Designing a minibinder against a bacterial cupin protein

The target is a bacterial mannose-6-phosphate isomerase-like protein of the cupin superfamily.

Target sequence: MILSPSSPADADARDAFIRGVLPGVPDDVLVRFARALRAPLDELAAVAELVLDKPYGRNHVLVAGGEYGLSLAVLLPGRSTSLHAHELRREVFCVRTGVLSLTRGDLQVRIGAGELDHSTPGEPHALANEGDEVLEVLEIFSPALLDDKVRISDRYDRALGKVTREQ

Starting binder sequence: MARRFRNSREELRELVEEAIAIPGDLDEYEPESDDELRAYFERNGRNLAKFYIRRGLLEPDEEVENEFISLFVEAARRR

All structures and binding outcomes described here are computed predictions, with no laboratory measurements behind them.

Mutant 1. The edit is F51K, in the binder's second helix, where the phenylalanine rests against target strand residues E49 and L50. Predicted affinity is much lower than for the starting design, which stays the baseline. The mutant cannot be placed on the target with confidence, so the lysine's contacts are unknown. A positive charge near E49 might look attractive, but the site probably needs the broad, nonpolar surface of the ring to cover L50.

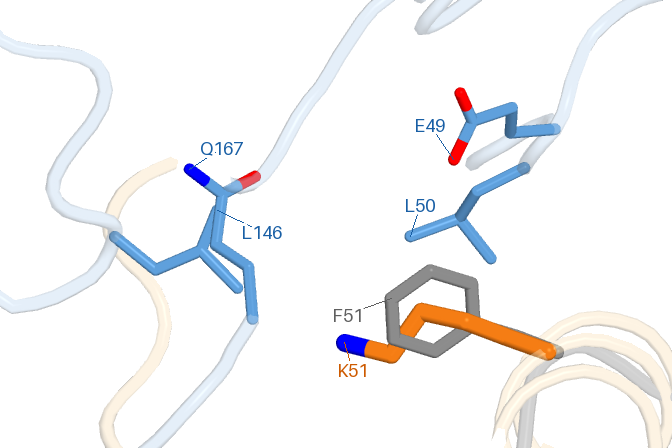
Binder edit F51K is laid onto the baseline pose near E49, L50 and L146, with the old side chain gray, the new one orange and target residues blue. Throughout, dashed lines are the polar contacts of just the one model drawn; the text goes by what most predictions agree on, which may be fewer bonds.

Mutant 2. Y40R and L48Q both fall in the second helix. Y40 hydrogen bonds to the backbone of target D53 and lies against D53 and K54, while L48 packs on target L50 and L52. The calculation disfavors the pair, and the baseline is kept. No reliable pose emerges. Glutamine would put a polar amide against leucines, and arginine would bring a positive charge close to target K54, so either edit could be responsible.

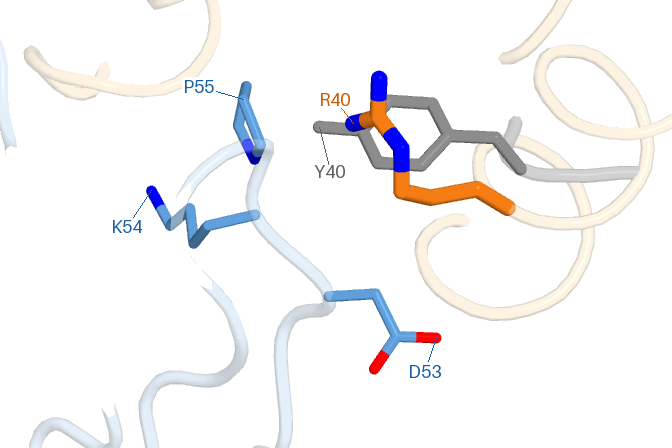
Binder edit Y40R is shown with target D53, K54 and P55.

Mutant 3. This mutant combines D25L, D27Q and F51M. The aspartates sit in the loop after the binder's first helix, where D25 grazes target P55 and D27 grazes target S82; F51 lies on target E49 and L50. Predicted affinity is lower, and the edits are dropped. The binding geometry is too uncertain to read. Methionine is hydrophobic but lacks a flat ring, and the loop also loses negative charge, so the cause cannot be assigned to one change.

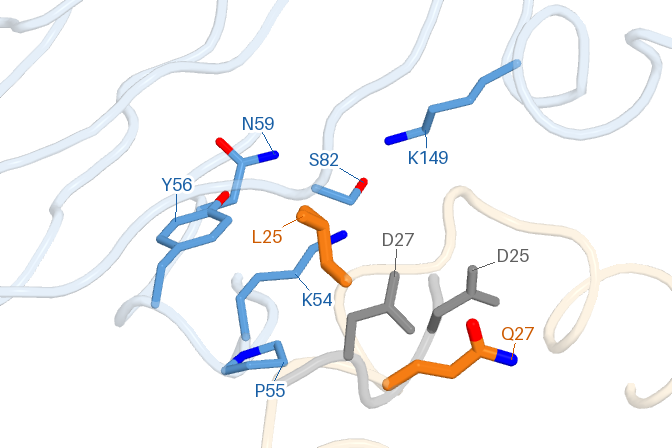
Binder edits D25L and D27Q are laid onto the baseline pose near target K54, P55, S82 and K149.

Mutant 4. L26F enlarges a loop residue that only brushes target P55. Predicted affinity is essentially unchanged, and the baseline stands. The binder shifts on the target, and the phenylalanine finds no lasting partner. Extra hydrophobic bulk presumably earns little when it has no surface to settle against.

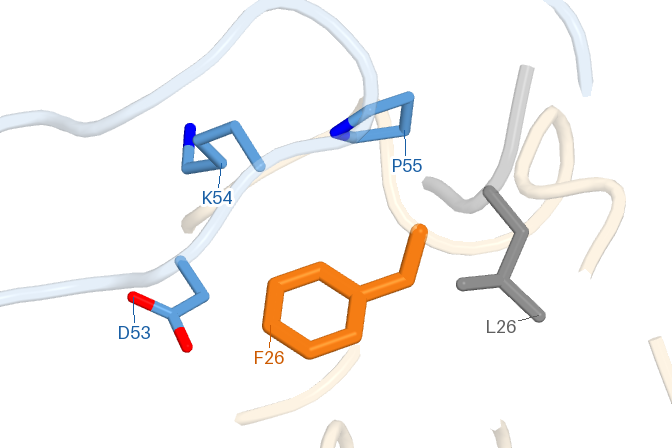
Binder edit L26F is shown with target D53, K54 and P55.

Mutant 5. The edits are E18H in the first helix, G24S in the following loop and F41Y in the second helix. G24 lightly touches target K54, and neither E18 nor F41 has a steady contact with the target. The calculation favors this mutant, which becomes the baseline. The pose moves, and binder F51 now also reaches target L146. S24 skims target K54 and R151, while H18 and Y41 remain out of steady contact. The gain may come from a better seating of the whole binder, but no single edit can be credited.

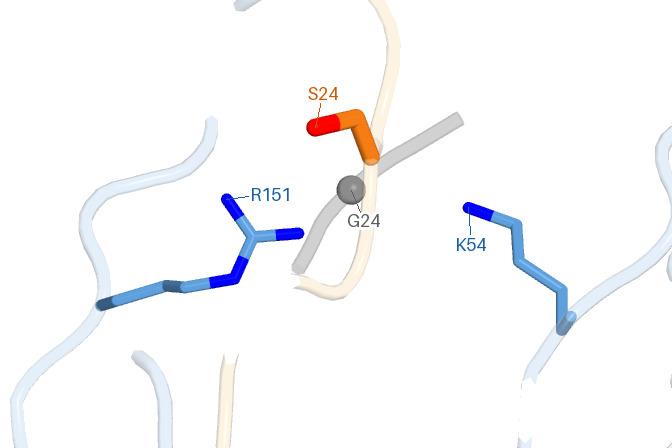
Binder edit G24S is shown with target K54 and R151.

Mutant 6. L48M and F51I exchange neighboring hydrophobic residues on the second helix for other hydrophobic ones. L48 covers target L50 and L52, and F51 covers target E49, L50 and L146. Predicted affinity is far lower, so neither edit is kept. There is no trustworthy pose to inspect. Isoleucine is shorter than phenylalanine and branches near the backbone, and methionine is more flexible than leucine, which suggests that this patch needs the right shape as well as a nonpolar surface. Lysine, methionine and isoleucine at position 51 have each appeared in a disfavored mutant, though only lysine was tested alone.

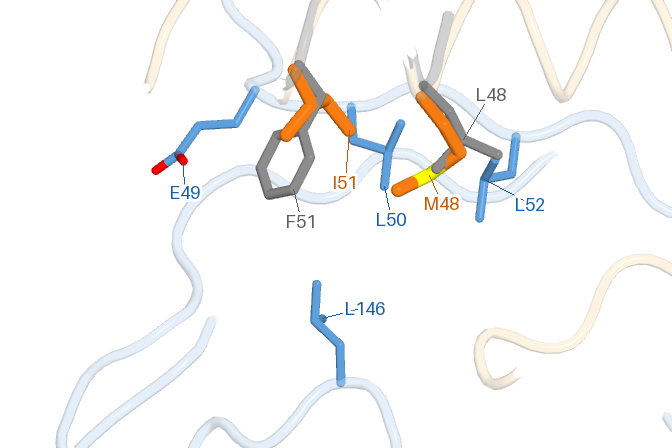
Binder edits F51I and L48M are laid onto the baseline pose with target E49, L50, L52 and L146.

Mutant 7. D25Q is paired with N47M. In the current baseline, loop residue D25 forms salt bridges with target K54, K149 and R151, hydrogen bonds to S82 and packs on P55. N47, in the second helix, lies against target V51 and hydrogen bonds to its backbone. The calculation strongly disfavors the mutant, and it is set aside. Its placement is uncertain, but each edit removes something that looks useful. Glutamine has no charge to offer the target's basic cluster, and methionine cannot reproduce the hydrogen bond of the asparagine amide.

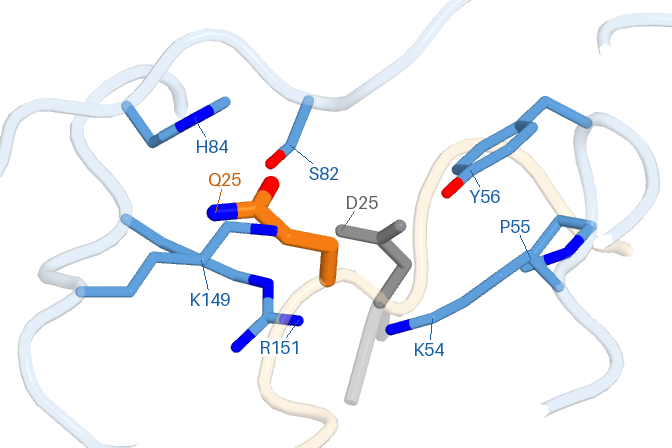
Binder edit D25Q is laid onto the baseline pose among target K54, P55, S82, K149 and R151.

Mutant 8. R43I replaces a second-helix arginine that forms a salt bridge with target D53. Predicted affinity is lower, leaving the baseline as it is. The isoleucine hardly reaches D53, and the pose shifts. Since this is the only edit, the loss belongs to position 43, and the likely reason is that a short, neutral side chain cannot pair with the target's carboxylate.

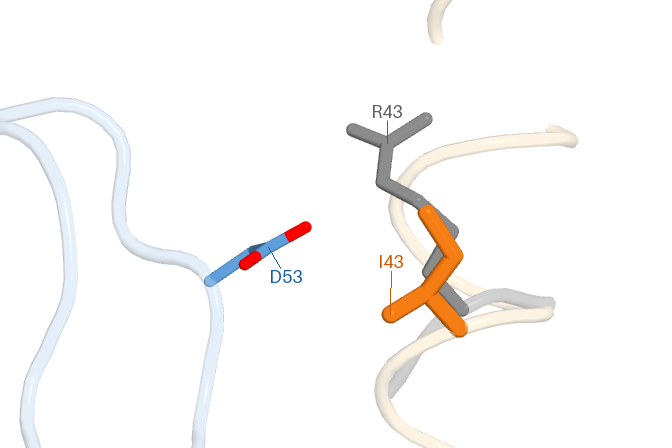
Binder edit R43I is shown with target D53.

Mutant 9. P23A changes the loop just beyond the first helix, where the proline packs on target K149 and makes a backbone hydrogen bond to target K54. Predicted affinity is much higher, and this mutant becomes the baseline. The alanine itself has no steady contact, but the binder settles differently: H18 meets target D147, and D25 and L26 pack on target K54. Meanwhile, D25 gives up its hydrogen bond to target S82, and Y40 leaves K54. Proline restricts the backbone, so removing it plausibly lets the loop take a shape that suits the target better. A residue can make contacts and still hold a design back.

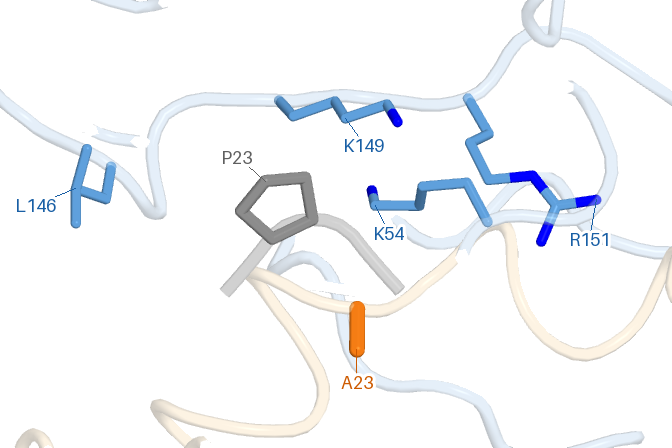
Binder edit P23A is shown with target K54, L146, K149 and R151.

Mutant 10. V16A shortens a first-helix residue with no steady target contact, and E28L replaces a loop glutamate that packs on target P55 and forms a salt bridge with target R151. The calculation favors the pair, and both edits enter the baseline. A16 stays out of contact, while L28 lies against P55 and R151. Nearby, A23 now packs on target L52, and S24 trades a backbone hydrogen bond to R151 for one to K54 and also hydrogen bonds to K149. D25 loses its packing and salt bridge with K54. Leucine may suit the proline ring and the nonpolar stem of the arginine well enough to outweigh the lost charge pairing, although V16A could contribute indirectly.

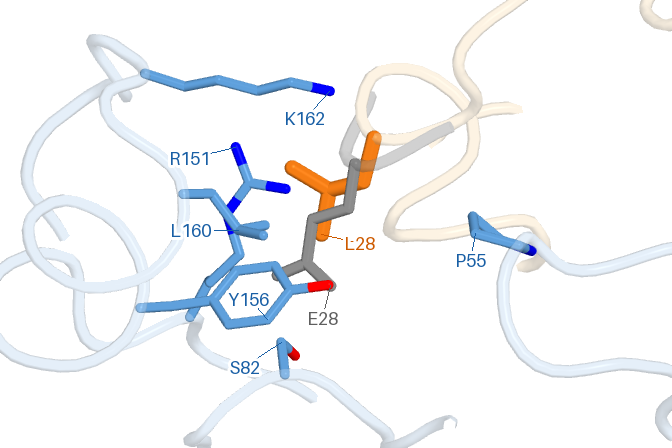
Binder edit E28L is shown with target P55, S82 and R151.

Mutant 11. Here S24G and Y29F in the loop accompany K50R in the second helix. S24 makes a backbone hydrogen bond to target K54, and both hydrogen bonds to and packs on target K149. Y29 grazes target P55, and K50 has no steady partner. Predicted affinity is lower, so the baseline holds. G24 makes only a backbone hydrogen bond to target R151, F29 packs on P55, and R50 remains out of contact. The loss of the serine's interactions, with the added flexibility of glycine, is the most plausible cause, though the edits are not separated.

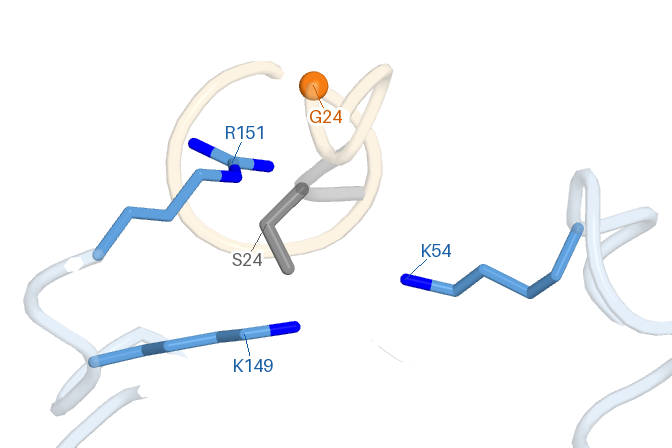
Binder edit S24G is shown with target K54, K149 and R151.

Mutant 12. The edits are E17Q in the first helix and I69V and S70A in the third, all at residues without steady target contacts. The calculation is about neutral, and the edits are not carried forward. The new side chains likewise stay off the target, as fits modest substitutions away from the interface.

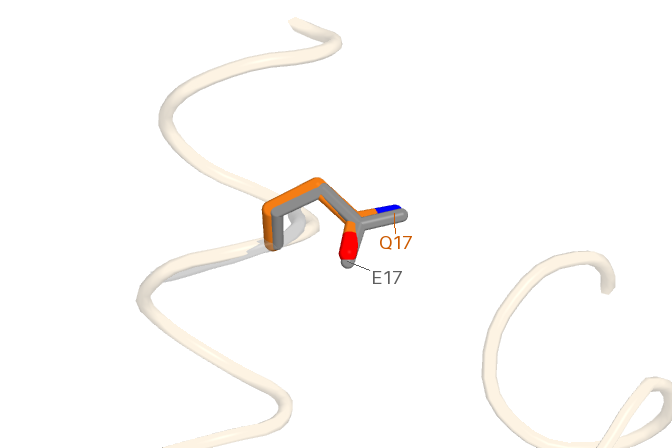
Binder edit E17Q is shown, with no target residue close enough to draw.

Mutant 13. R55Q alters a second-helix arginine that, in this baseline, only skims target A64 and G65. Predicted affinity is about the same, and the baseline is retained. The glutamine brushes target E49. R55 forms a salt bridge with E49 in the starting design but not in the current pose, which probably explains why its charge is dispensable here.

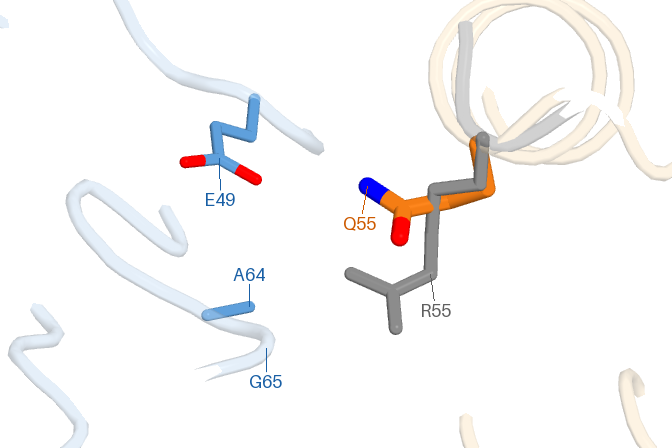
Binder edit R55Q is shown with target E49, A64 and G65.

Mutant 14. D27S and L28F change adjacent loop residues. D27 forms a salt bridge with target R151, and L28 packs on target P55 and R151. This combination is heavily disfavored by the calculation and is discarded. S27 has no steady contact, and F28 lies on S82 and R151, no longer on P55. Binder A23 loses target L52, and S24 loses its hydrogen bonds to K54 and K149. New contacts, from I22 to target D147 and from D25 to target K54, evidently do not compensate. The missing charge, the larger ring or both may pull the loop out of its preferred arrangement.

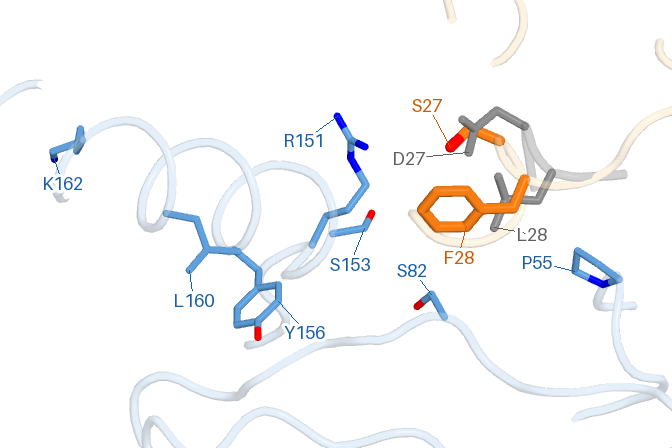
Binder edits L28F and D27S are shown with target P55, S82 and R151.

Mutant 15. I22H changes the end of the first helix, where the isoleucine packs on target L146. Predicted affinity is far lower, and the baseline stays. The histidine lies against target D147 instead, and the pose shifts. Binder A23 loses target L52, D25 loses its salt bridge with R151, and F51 loses E49, while D25 picks up P55 and Y56 and L28 picks up S82. The reach of this single edit suggests that the hydrophobic contact with L146 positions the rest of the binder, a job the more polar histidine does poorly.

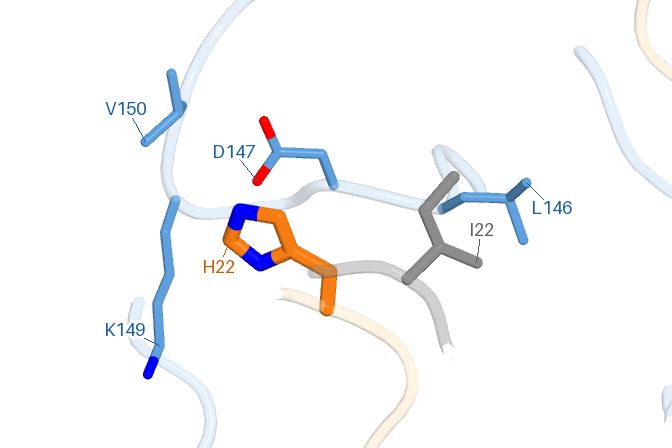
Binder edit I22H is shown with target L146, D147 and K149, with the baseline binder laid onto the new pose.

Mutant 16. A2P and D61S alter loop residues, one near the binder's N terminus and one after the second helix, neither in steady contact with the target. Predicted affinity hardly moves, so the baseline is unchanged. Both new residues remain off the interface. Binder R55 gains packing and a hydrogen bond to the backbone of target A64, without evident benefit, another sign that this edge matters little.

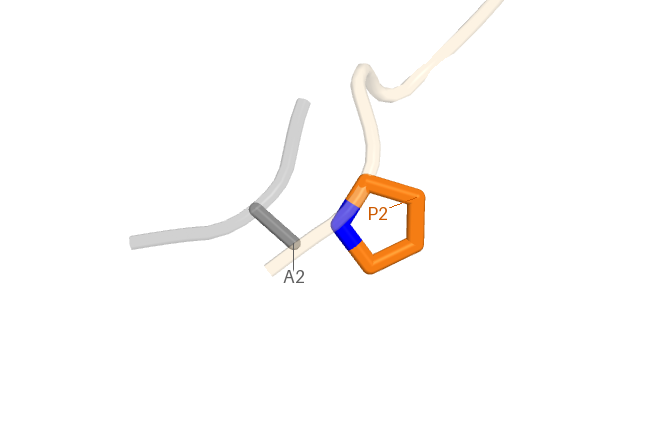
Binder edit A2P is shown, with no target residue near enough to draw.

Mutant 17. L26I swaps one branched side chain for another at a loop position that lightly touches target D53 and K54. The calculation shows no clear preference, and the leucine is kept. I26 grazes D53, K54 and P55. Binder D25 gains a hydrogen bond to the backbone of target S82, and L28 exchanges target P55 for D154. Together with L26F, this suggests that position 26 is peripheral and tolerates different hydrophobic shapes.

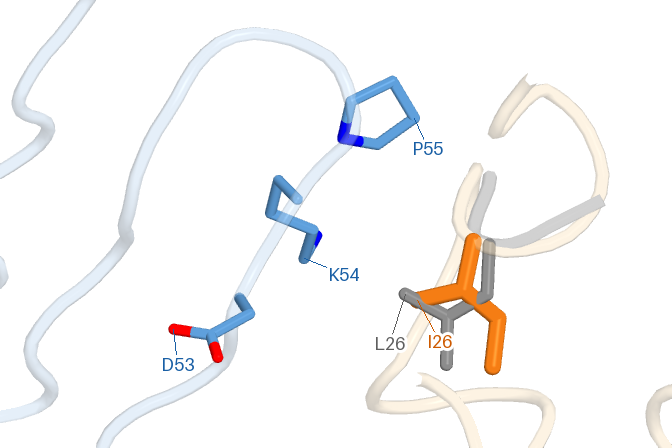
Binder edit L26I is shown with target D53, K54 and P55.

The best design overall is mutant 10, which carries V16A, E18H, P23A, G24S, E28L and F41Y. Its predicted affinity is much higher than that of the starting design, and its interface is modelled with confidence.

Final binder sequence: MARRFRNSREELRELAEHAIAIASDLDLYEPESDDELRAYYERNGRNLAKFYIRRGLLEPDEEVENEFISLFVEAARRR

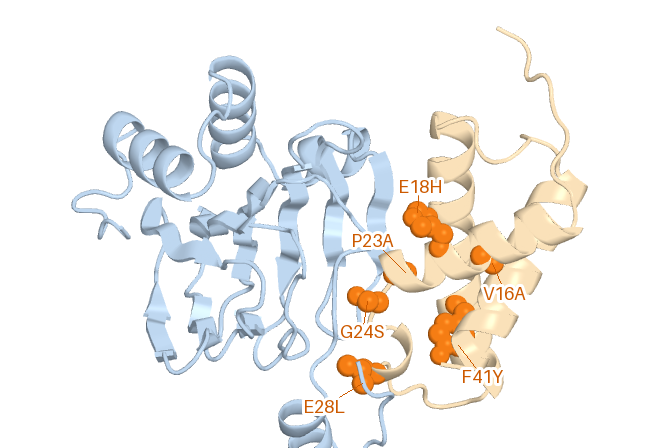
The whole final complex is shown with the target pale blue, the binder pale orange and the side chains that differ from the start as orange spheres.

For this target, the predictions favor a binder that lays a helix along the strand from E49 to D53 and covers the hydrophobic patch of L50, L52 and L146. On the binder, that means an aromatic ring at position 51 and aliphatic side chains at 22 and 48. Polar residues line the same strand: Y40, N44, N47 and R54 hydrogen bond to its backbone, and R43 pairs with target D53. Single edits support F51, I22 and R43 directly, while the case for the others rests on modelled contacts or combined edits.

In the binder's loop, the predictions favor alanine over proline at 23. They also point, less directly, to serine at 24, aspartates at 25 and 27 facing target K149 and R151, and leucine at 28 against target P55 and R151. The changes to avoid are putting polar or charged groups on the hydrophobic patch, reshaping the side chains that cover it, and removing the charges at 25, 27 or 43. The substitutions tried at 26, at 55 and in the third helix make little predicted difference.